# A minibinder against the antitoxin HigA

## The starting design and how it sat

The starting design was a helical minibinder of 79 residues, modelled against HigA, the bacterial antitoxin to HigB.

Target sequence: MGAKALGVSRQALNNIVNGKAGISPEMAIRLSKAFGSTPETWLRLQMAYDLALARQHEGSILVARVTAQSCDNGISS

Starting binder sequence: MSEILKKFNKMSPEEQKEFIELMEEAMSLVKRVGSPLMIYLYRLAKAAFKAEPPSEWLEILRELVKAFKKFEKKLEEEQ

Modelled complex:
């Protein structure tokens, strides 16, 4: 287990590896200090993972594009 | 044929070779060490391949393998 190497509780690490929590900016810094690379690299991986999960139901996320005209709502007269 | 395979096929032969070598090395490290953290990070990297262009895959894998080697060394020191 890598909890000691990262300086975190075993529970905090287990929450991350079990998917209950993502890699926080603090954890990304800890990972970079312990194992190298940069905090940005670790955060990029987490962002890509989170986005991939959200894309599994992207079609149910219904949002209209905001445009300059839509922001002026009701002013076209 | 998977989305990843389609992206892989667009890489140059040299990039394809490096990707395969890095993937094999990462998998070897995961099998050898078996850490839940390494397995988790490996899964994150595979998800990132779906979201990132192939030009970013090699950098991700280089950093992942580097981290896995340091993780293995730290565990050996704790033994």
């Amino acid at each position: 287990m890598g909890a000691k190497a990262l300086g975190v509780s075993r529970q905090a690490l287990n929450n991350i590896v079990n998917g209950k929590a993502g890699i926080s900016p603090e954890m990304a810094i800890r990972l970079s200090k312990a194992f190298g690379s940069t905090p940005e690299t670790w955060l990029r991986l987490q962002m890509a993972y989170d986005l991939a999960l959200a894309r599994q139901h992207e079609g149910s996320i219904l949002v209209a594009r905001v445009t300059a005209q839509s922001c002026d709502n009701g002013i076209s007269s | 044929m998977s989305e990843i395979l389609k992206k892989f096929n667009k890489m140059s032969p040299e990039e394809q070779k490096e990707f395969i070598e890095l993937m094999e090395e990462a998998m070897s490290l995961v099998k050898r060490v078996g850490s839940p953290l390494m397995i988790y990070l490996y899964r994150l990297a595979k998800a990132a391949f779906k979201a990132e262009p192939p030009s970013e895959w090699l950098e991700i894998l280089r950093e992942l393998v580097k981290a896995f080697k340091k993780f293995e060394k730290k565990l050996e020191e704790e033994q």

Every structure and every effect on binding described here came from computation rather than experiment.

The binder met HigA with its third and fourth helices. Along helix 3, Leu37 lay against HigA Leu13 and Phe35, Tyr40 against HigA Ile16 and Val17, and Leu41 against HigA Trp42. Further along, Leu44, Ala47, Ala48 and Ala51 covered a helical patch formed by HigA Leu45, Ala48 and Tyr49.

On helix 4, Glu56 formed a salt bridge with HigA Arg44, Ile60 rested on HigA Arg44 and Leu45, and Glu63 hydrogen-bonded to HigA Ser37. The binder's Leu64, Ala67 and Phe71 gathered around the aromatic pair of HigA Phe35 and Trp42.

Each step was made from, and compared with, the best design so far, called the template. All mutations were in the binder, and target residues are marked HigA.

## Helix 3 and the groove it faced

Step 1 concerned p.Tyr40Ala, which was predicted to hurt binding. Tyr40 had covered HigA Ile16 and Val17, and with alanine the binder could no longer be placed reliably. Losing a large ring probably left these nonpolar side chains less sheltered, a cost that this particular sequence did not absorb. The starting design remained the template.

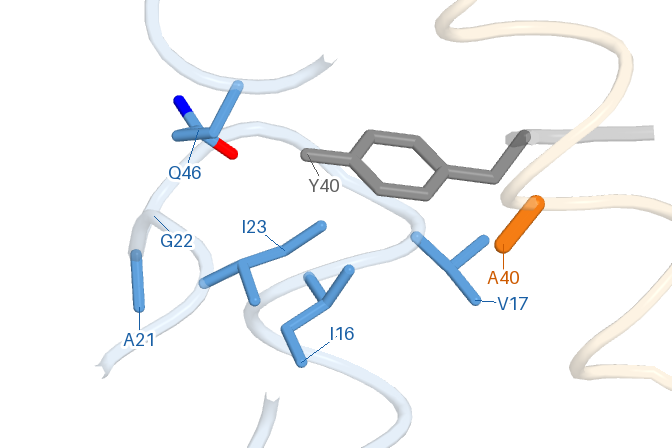
The p.Tyr40Ala site, with the old side chain in gray, the new one in orange and HigA residues, including Ile16, Val17 and Ile23, in blue. Only one of the repeated predictions is pictured each time, with dashes for its possible hydrogen bonds; a bond that most other predictions lack is treated as absent in the text.

In the p.Leu41Arg variant of step 2, predicted binding was weaker than in the template. Leu41 had leaned on HigA Trp42, whereas the arginine variant found no convincing position on the target. A long, charged side chain was plausibly hard to bury in this hydrophobic spot. Leucine was retained.

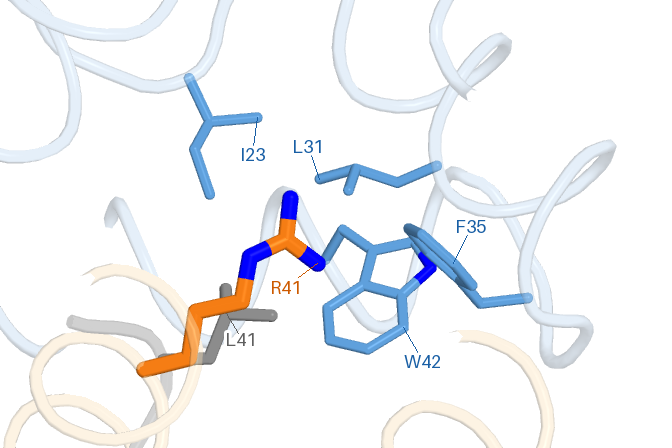
The p.Leu41Arg variant laid onto the template's pose, beside HigA Ile23, Leu31, Phe35 and Trp42.

Step 3 was p.Leu44Lys + p.Ala47Arg + p.Lys70Arg, and the direction of predicted binding was upward. Lys44 kept the leucine's contacts with HigA Leu45 and Tyr49, reached HigA Ile23 and hydrogen-bonded to HigA Gln46. Lysine can serve both purposes because its polar tip sits on a long hydrocarbon stem. Arg47 stayed against HigA Tyr49. Where Lys70 had only grazed HigA Phe35 and Gly36, Arg70 rested on that phenylalanine and hydrogen-bonded to its backbone.

The new hydrogen bonds may have outweighed a lost contact between Ala51 and HigA Ala48, although no single mutation could be credited. This variant became the template.

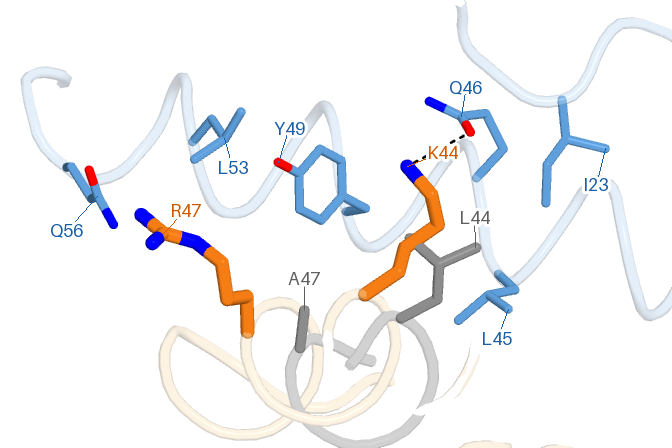
The p.Leu44Lys and p.Ala47Arg sites, with HigA Ile23, Leu45, Gln46 and Tyr49.

## The middle of helix 4

For modelled binding, p.Ala67Ser in step 4 was about neutral. Serine touched HigA Phe35 and Trp42 just as alanine had, which suggested that either small side chain fitted there. The template kept its alanine.

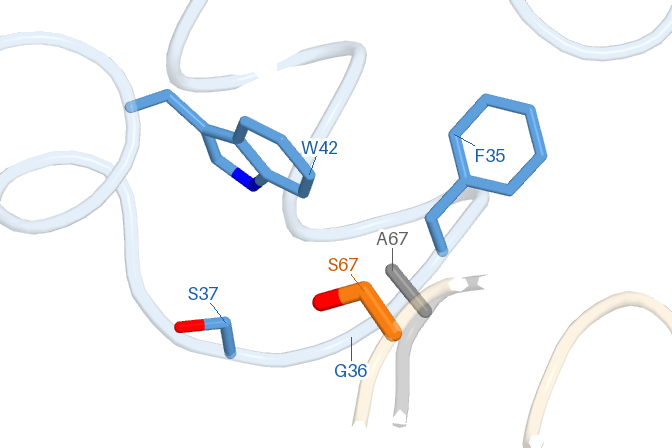
The p.Ala67Ser site, with HigA Phe35, Gly36, Ser37 and Trp42.

Given p.Ile60Phe in step 5, predicted binding stayed roughly level. In the template, Ile60 lay against HigA Arg44, while phenylalanine lay against HigA Thr41 and Leu45. Nearby, Glu63 lost its hydrogen bond to HigA Ser37 and its contact with HigA Thr41. The larger ring seemed to trade one set of interactions for another, and it was not kept.

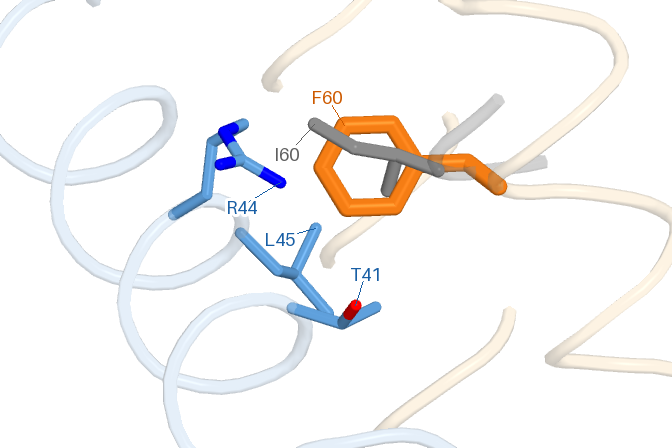
The p.Ile60Phe site, with HigA Thr41, Arg44 and Leu45.

## The face shared by helices 3 and 4

Step 6 brought p.Tyr40Trp + p.Lys44Arg + p.Phe71Leu, which hurt predicted binding badly. Tyr40 had met HigA Ile16 and Val17, Lys44 had bonded to HigA Gln46, and Phe71 had met HigA Phe35. The variant gave no trustworthy arrangement of the complex. Enlarging positions 40 and 44, a helical turn apart, might have crowded that side, but the change at 71 could also have contributed. The template was unchanged.

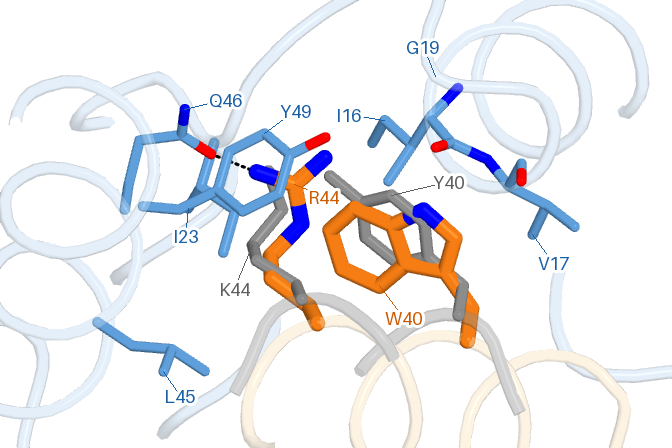
The p.Tyr40Trp and p.Lys44Arg sites, with HigA Ile16, Val17, Ile23, Gln46 and Tyr49.

In the p.Leu37Met + p.Leu41Glu + p.Leu64Ala variant of step 7, computed binding was far weaker than in the template. Leu37 had touched HigA Phe35, and both Leu41 and Leu64 had pressed on HigA Trp42. With one of that pair charged and the other shortened, the tryptophan probably lost its nonpolar surroundings. No dependable binding mode emerged, and the variant was dropped.

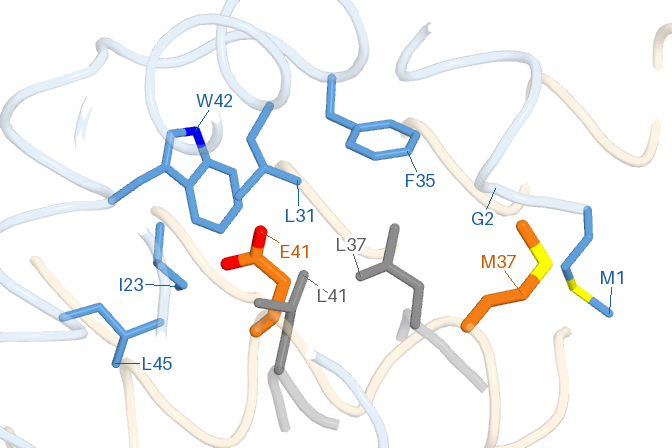
The p.Leu37Met and p.Leu41Glu sites, with the variant laid onto the template's pose near HigA Leu31, Phe35 and Trp42.

Step 8 was p.Leu41Val + p.Glu56Trp + p.Leu64Arg, and the predicted direction was steeply downward. The same leucines facing HigA Trp42 were replaced, now with the shorter residue at 41 and the charge at 64. Tryptophan also could not supply the salt bridge that Glu56 had made with HigA Arg44. Any of these might have explained why the binder's placement became uncertain, and none was carried forward.

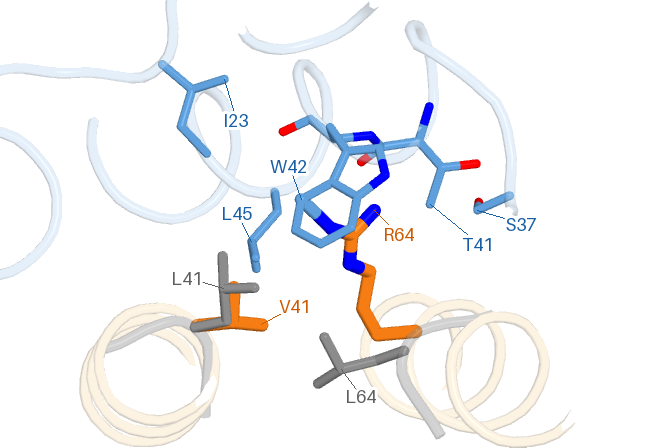
The p.Leu64Arg and p.Leu41Val sites, with HigA Ser37, Thr41, Trp42 and Leu45.

For predicted binding, p.Ala45Arg + p.Ile60Phe + p.Leu64Phe in step 9 was highly detrimental. Ala45 had just brushed HigA Leu45, Ile60 had met HigA Arg44, and Leu64 had met HigA Trp42. The variant could not be seated with any certainty. Since p.Ile60Phe alone had been tolerated, the likelier cause was the added bulk at 45 or 64, the new charge, or crowding between the new rings. The template stood.

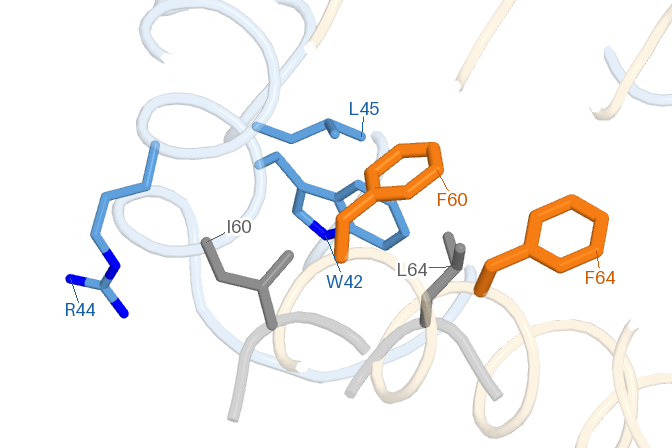
The p.Ile60Phe and p.Leu64Phe sites, with the variant laid onto the template's pose beside HigA Trp42, Arg44 and Leu45.

## The flanks near HigA Tyr49, Phe35 and Val17

Given p.Lys44Tyr + p.Arg47Glu + p.Arg70Val in step 10, modelled binding dropped. These mutations replaced the side chains that had hydrogen-bonded to HigA Gln46 and the HigA Phe35 backbone, and reversed the charge beside HigA Tyr49. Losing those bonds was a reasonable explanation, though the complex was too poorly defined to confirm it. The variant was set aside.

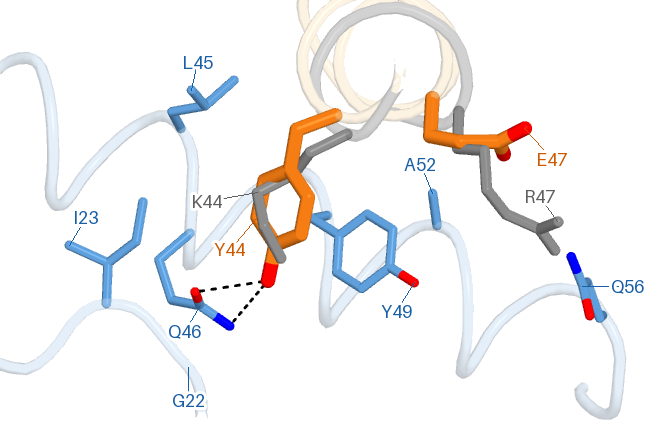
The p.Lys44Tyr and p.Arg47Glu sites, with HigA Ile23, Leu45, Gln46 and Tyr49.

Step 11 concerned p.Phe71Met, which was predicted to help binding. Methionine lay against HigA Phe35, as phenylalanine had, so the contacts alone did not explain the gain. A flexible nonpolar chain may have followed the target's ring more closely than a rigid one could. Met71 entered the template.

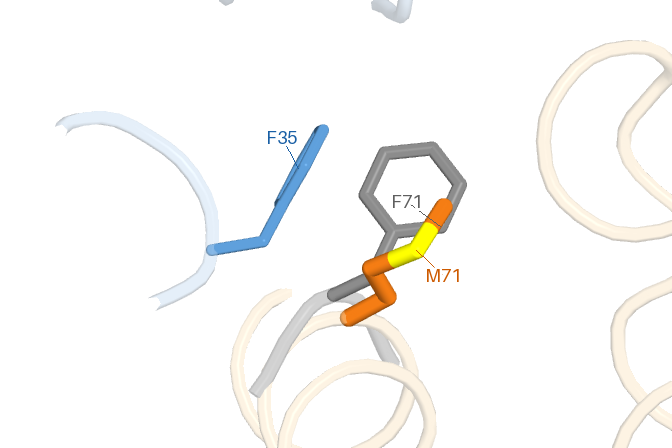
The p.Phe71Met site, with HigA Phe35.

In the p.Tyr40Lys + p.Lys50Phe + p.Glu63Ile variant of step 12, binding was expected to be far weaker than in the template. Tyr40 had covered HigA Ile16 and Val17, Glu63 had bonded to HigA Ser37, and Lys50 had made no lasting contact. The variant settled into no clear orientation. A charge beside the nonpolar patch and the loss of a polar partner for the serine were both possible causes. None of the mutations was kept.

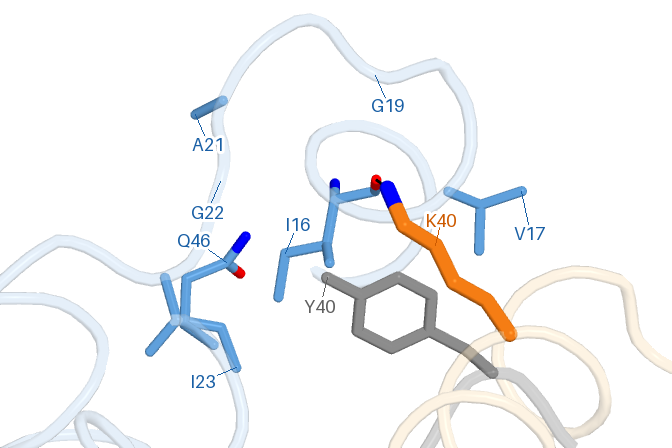
The p.Tyr40Lys site, with HigA Ile16, Val17, Ile23 and Gln46.

Step 13 was p.Met27Arg + p.Tyr40Ala + p.Arg47Ile, and predicted binding moved upward. Position 27, on helix 2, had no consistent contact before or after. Ala40 kept HigA Val17 but gave up HigA Ile16, and Ile47 took the arginine's place on HigA Tyr49. Elsewhere, Pro36 gained HigA Val17 and Leu37 regained HigA Leu13, while Lys44 drew away from HigA Ile23 and Leu45.

The same p.Tyr40Ala had been unfavorable alone in step 1, so the surrounding sequence evidently mattered. A small residue may now have let this end of helix 3 settle closer, or the other mutations may have paid for its cost. All three joined the template.

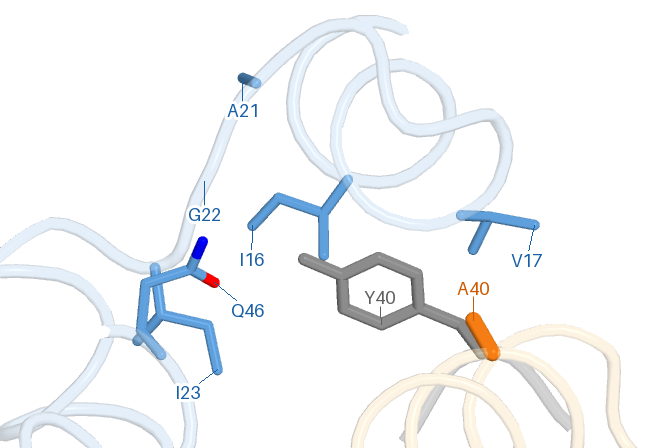
The p.Tyr40Ala site, with HigA Ile16, Val17, Ile23 and Gln46.

## The far end of helix 3 and its surroundings

For computed binding, p.Leu29Ile + p.Lys44Met + p.Glu78Ala in step 14 was detrimental. Position 29 made no regular contact in either form, and position 78 lost only a faint touch on HigA Met1. Met44 touched HigA Ile23, Leu45, Gln46 and Tyr49, a broader footprint than the lysine's, but the hydrogen bond to HigA Gln46 was gone. That bond may have been worth more than the extra nonpolar contact, although the mutation was not tested alone. The template stayed as it was.

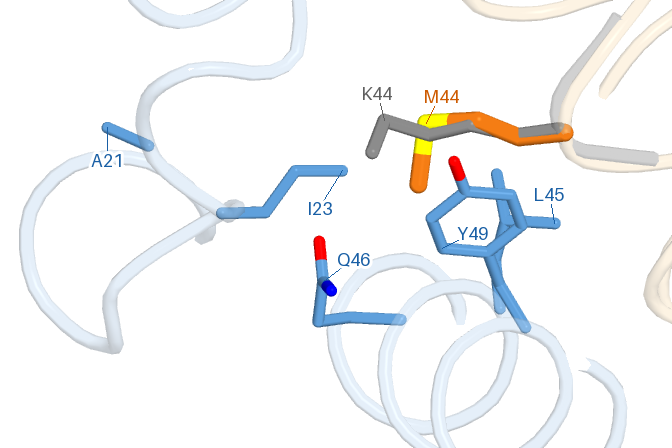
The p.Lys44Met site, with HigA Ile23, Leu45, Gln46 and Tyr49.

Given p.Ala48Leu + p.Glu63Asp + p.Leu64Arg in step 15, predicted binding fell sharply. The binder's Ala48 had sat against HigA Ala48, where leucine may not have fitted. Aspartate shortened the side chain that had reached HigA Ser37, and arginine again put a charge where Leu64 had met HigA Trp42. No reliable complex was available to separate these possibilities, and the variant was discarded.

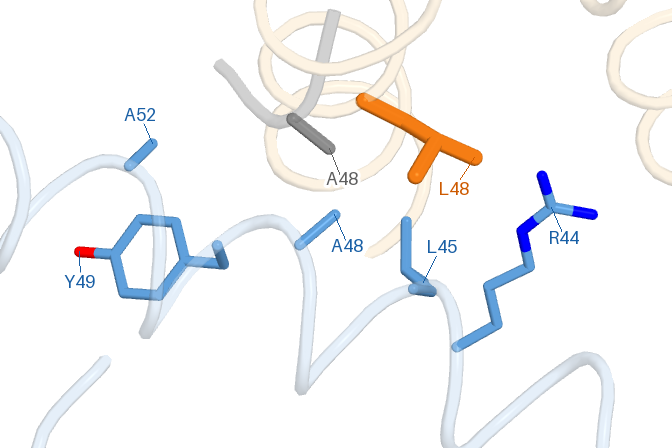
The p.Ala48Leu site, with HigA Arg44, Leu45, Ala48, Tyr49 and Ala52.

## The rim of the interface and beyond

Step 16 brought p.Lys50Ser + p.Glu52Ile + p.Ala67Ser, which helped modelled binding. Position 50 remained marginal, skimming HigA Ala52 and Arg55 instead of HigA Ala52 and Gln56. In the loop, Ile52 replaced a charged side chain against the nonpolar HigA Ala48. Ser67 kept its contacts with HigA Phe35 and Trp42 and added a hydrogen bond to the HigA Phe35 backbone. Meanwhile, Ala51 gained a backbone hydrogen bond with HigA Arg55, Lys44 returned to HigA Leu45, and Glu63 no longer rested on HigA Ser37.

In step 4, p.Ala67Ser alone had made no such bond and little difference, so the gain probably depended on the other mutations or the altered background. This variant became the template.

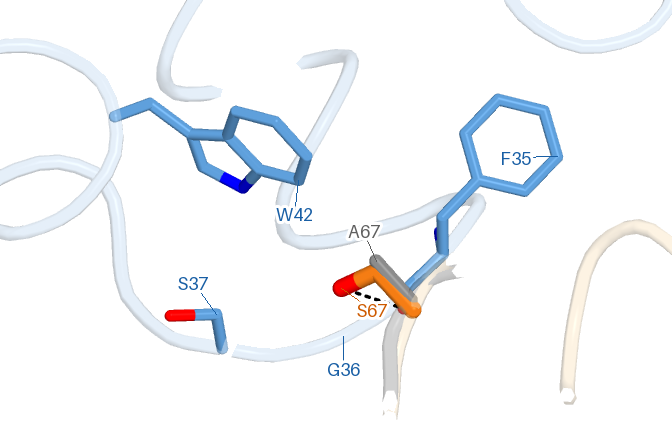
The p.Ala67Ser site, beside HigA Phe35, Gly36, Ser37 and Trp42.

In the p.Met1Ser variant of step 17, predicted binding was stronger than in the template. Neither residue at the binder's N terminus made sustained contact with HigA, so the contacts offered no explanation. The mutation was kept.

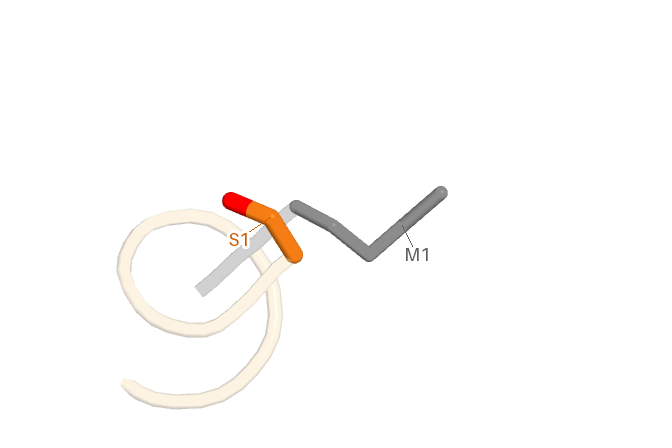
The p.Met1Ser site, with no HigA residue near enough to be drawn.

## The whole interface

The step 17 variant was the best overall, with a confidently modelled interface and far better predicted binding than the start. It carried p.Met1Ser + p.Met27Arg + p.Tyr40Ala + p.Leu44Lys + p.Ala47Ile + p.Lys50Ser + p.Glu52Ile + p.Ala67Ser + p.Lys70Arg + p.Phe71Met.

Final binder sequence: SSEILKKFNKMSPEEQKEFIELMEEARSLVKRVGSPLMIALYRKAKIAFSAIPPSEWLEILRELVKSFKRMEKKLEEEQ

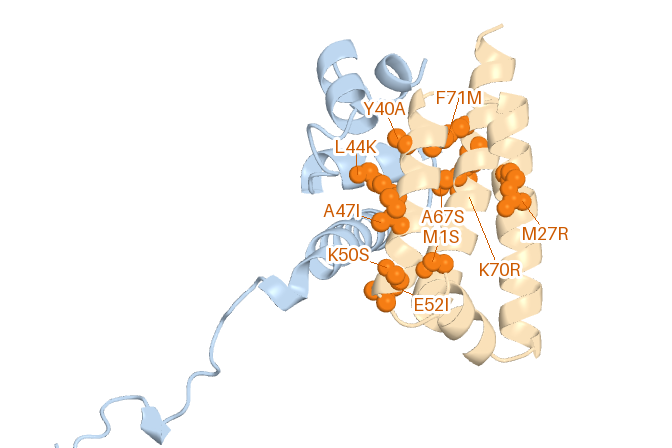
The final complex, with HigA in pale blue, the binder in pale orange and the side chains that differ from the start as orange spheres.

The predictions favored a nonpolar core around the target's aromatic pair, with Leu41 and Leu64 on HigA Trp42 and methionine, rather than phenylalanine, at 71 on HigA Phe35. Nonpolar contacts continued outward through Pro36, Leu37 and Ala40 over HigA Leu13 and Val17, Ile47 on HigA Tyr49, and Ile60 on HigA Arg44 and Leu45. The binder's Ala48, Ala51 and Ile52 enclosed HigA Ala48.

Around this core, the favored designs had side chains that both lay against the target and hydrogen-bonded to it: Lys44 to HigA Gln46, and the small Ser67 and long Arg70 to the HigA Phe35 backbone. Each was adopted alongside other mutations, so their separate contributions remained uncertain.

The clearest thing to avoid was charge beside HigA Trp42, tested alone at 41 and only in combinations at 64. Every variant that replaced either leucine fared worse in the predictions, as did the combinations that replaced Lys44 or Glu63, or enlarged the binder's Ala45 or Ala48. Position 40 depended on context, with tyrosine favored at the start, alanine accepted later, and tryptophan and lysine seen only in combinations predicted to bind far more weakly.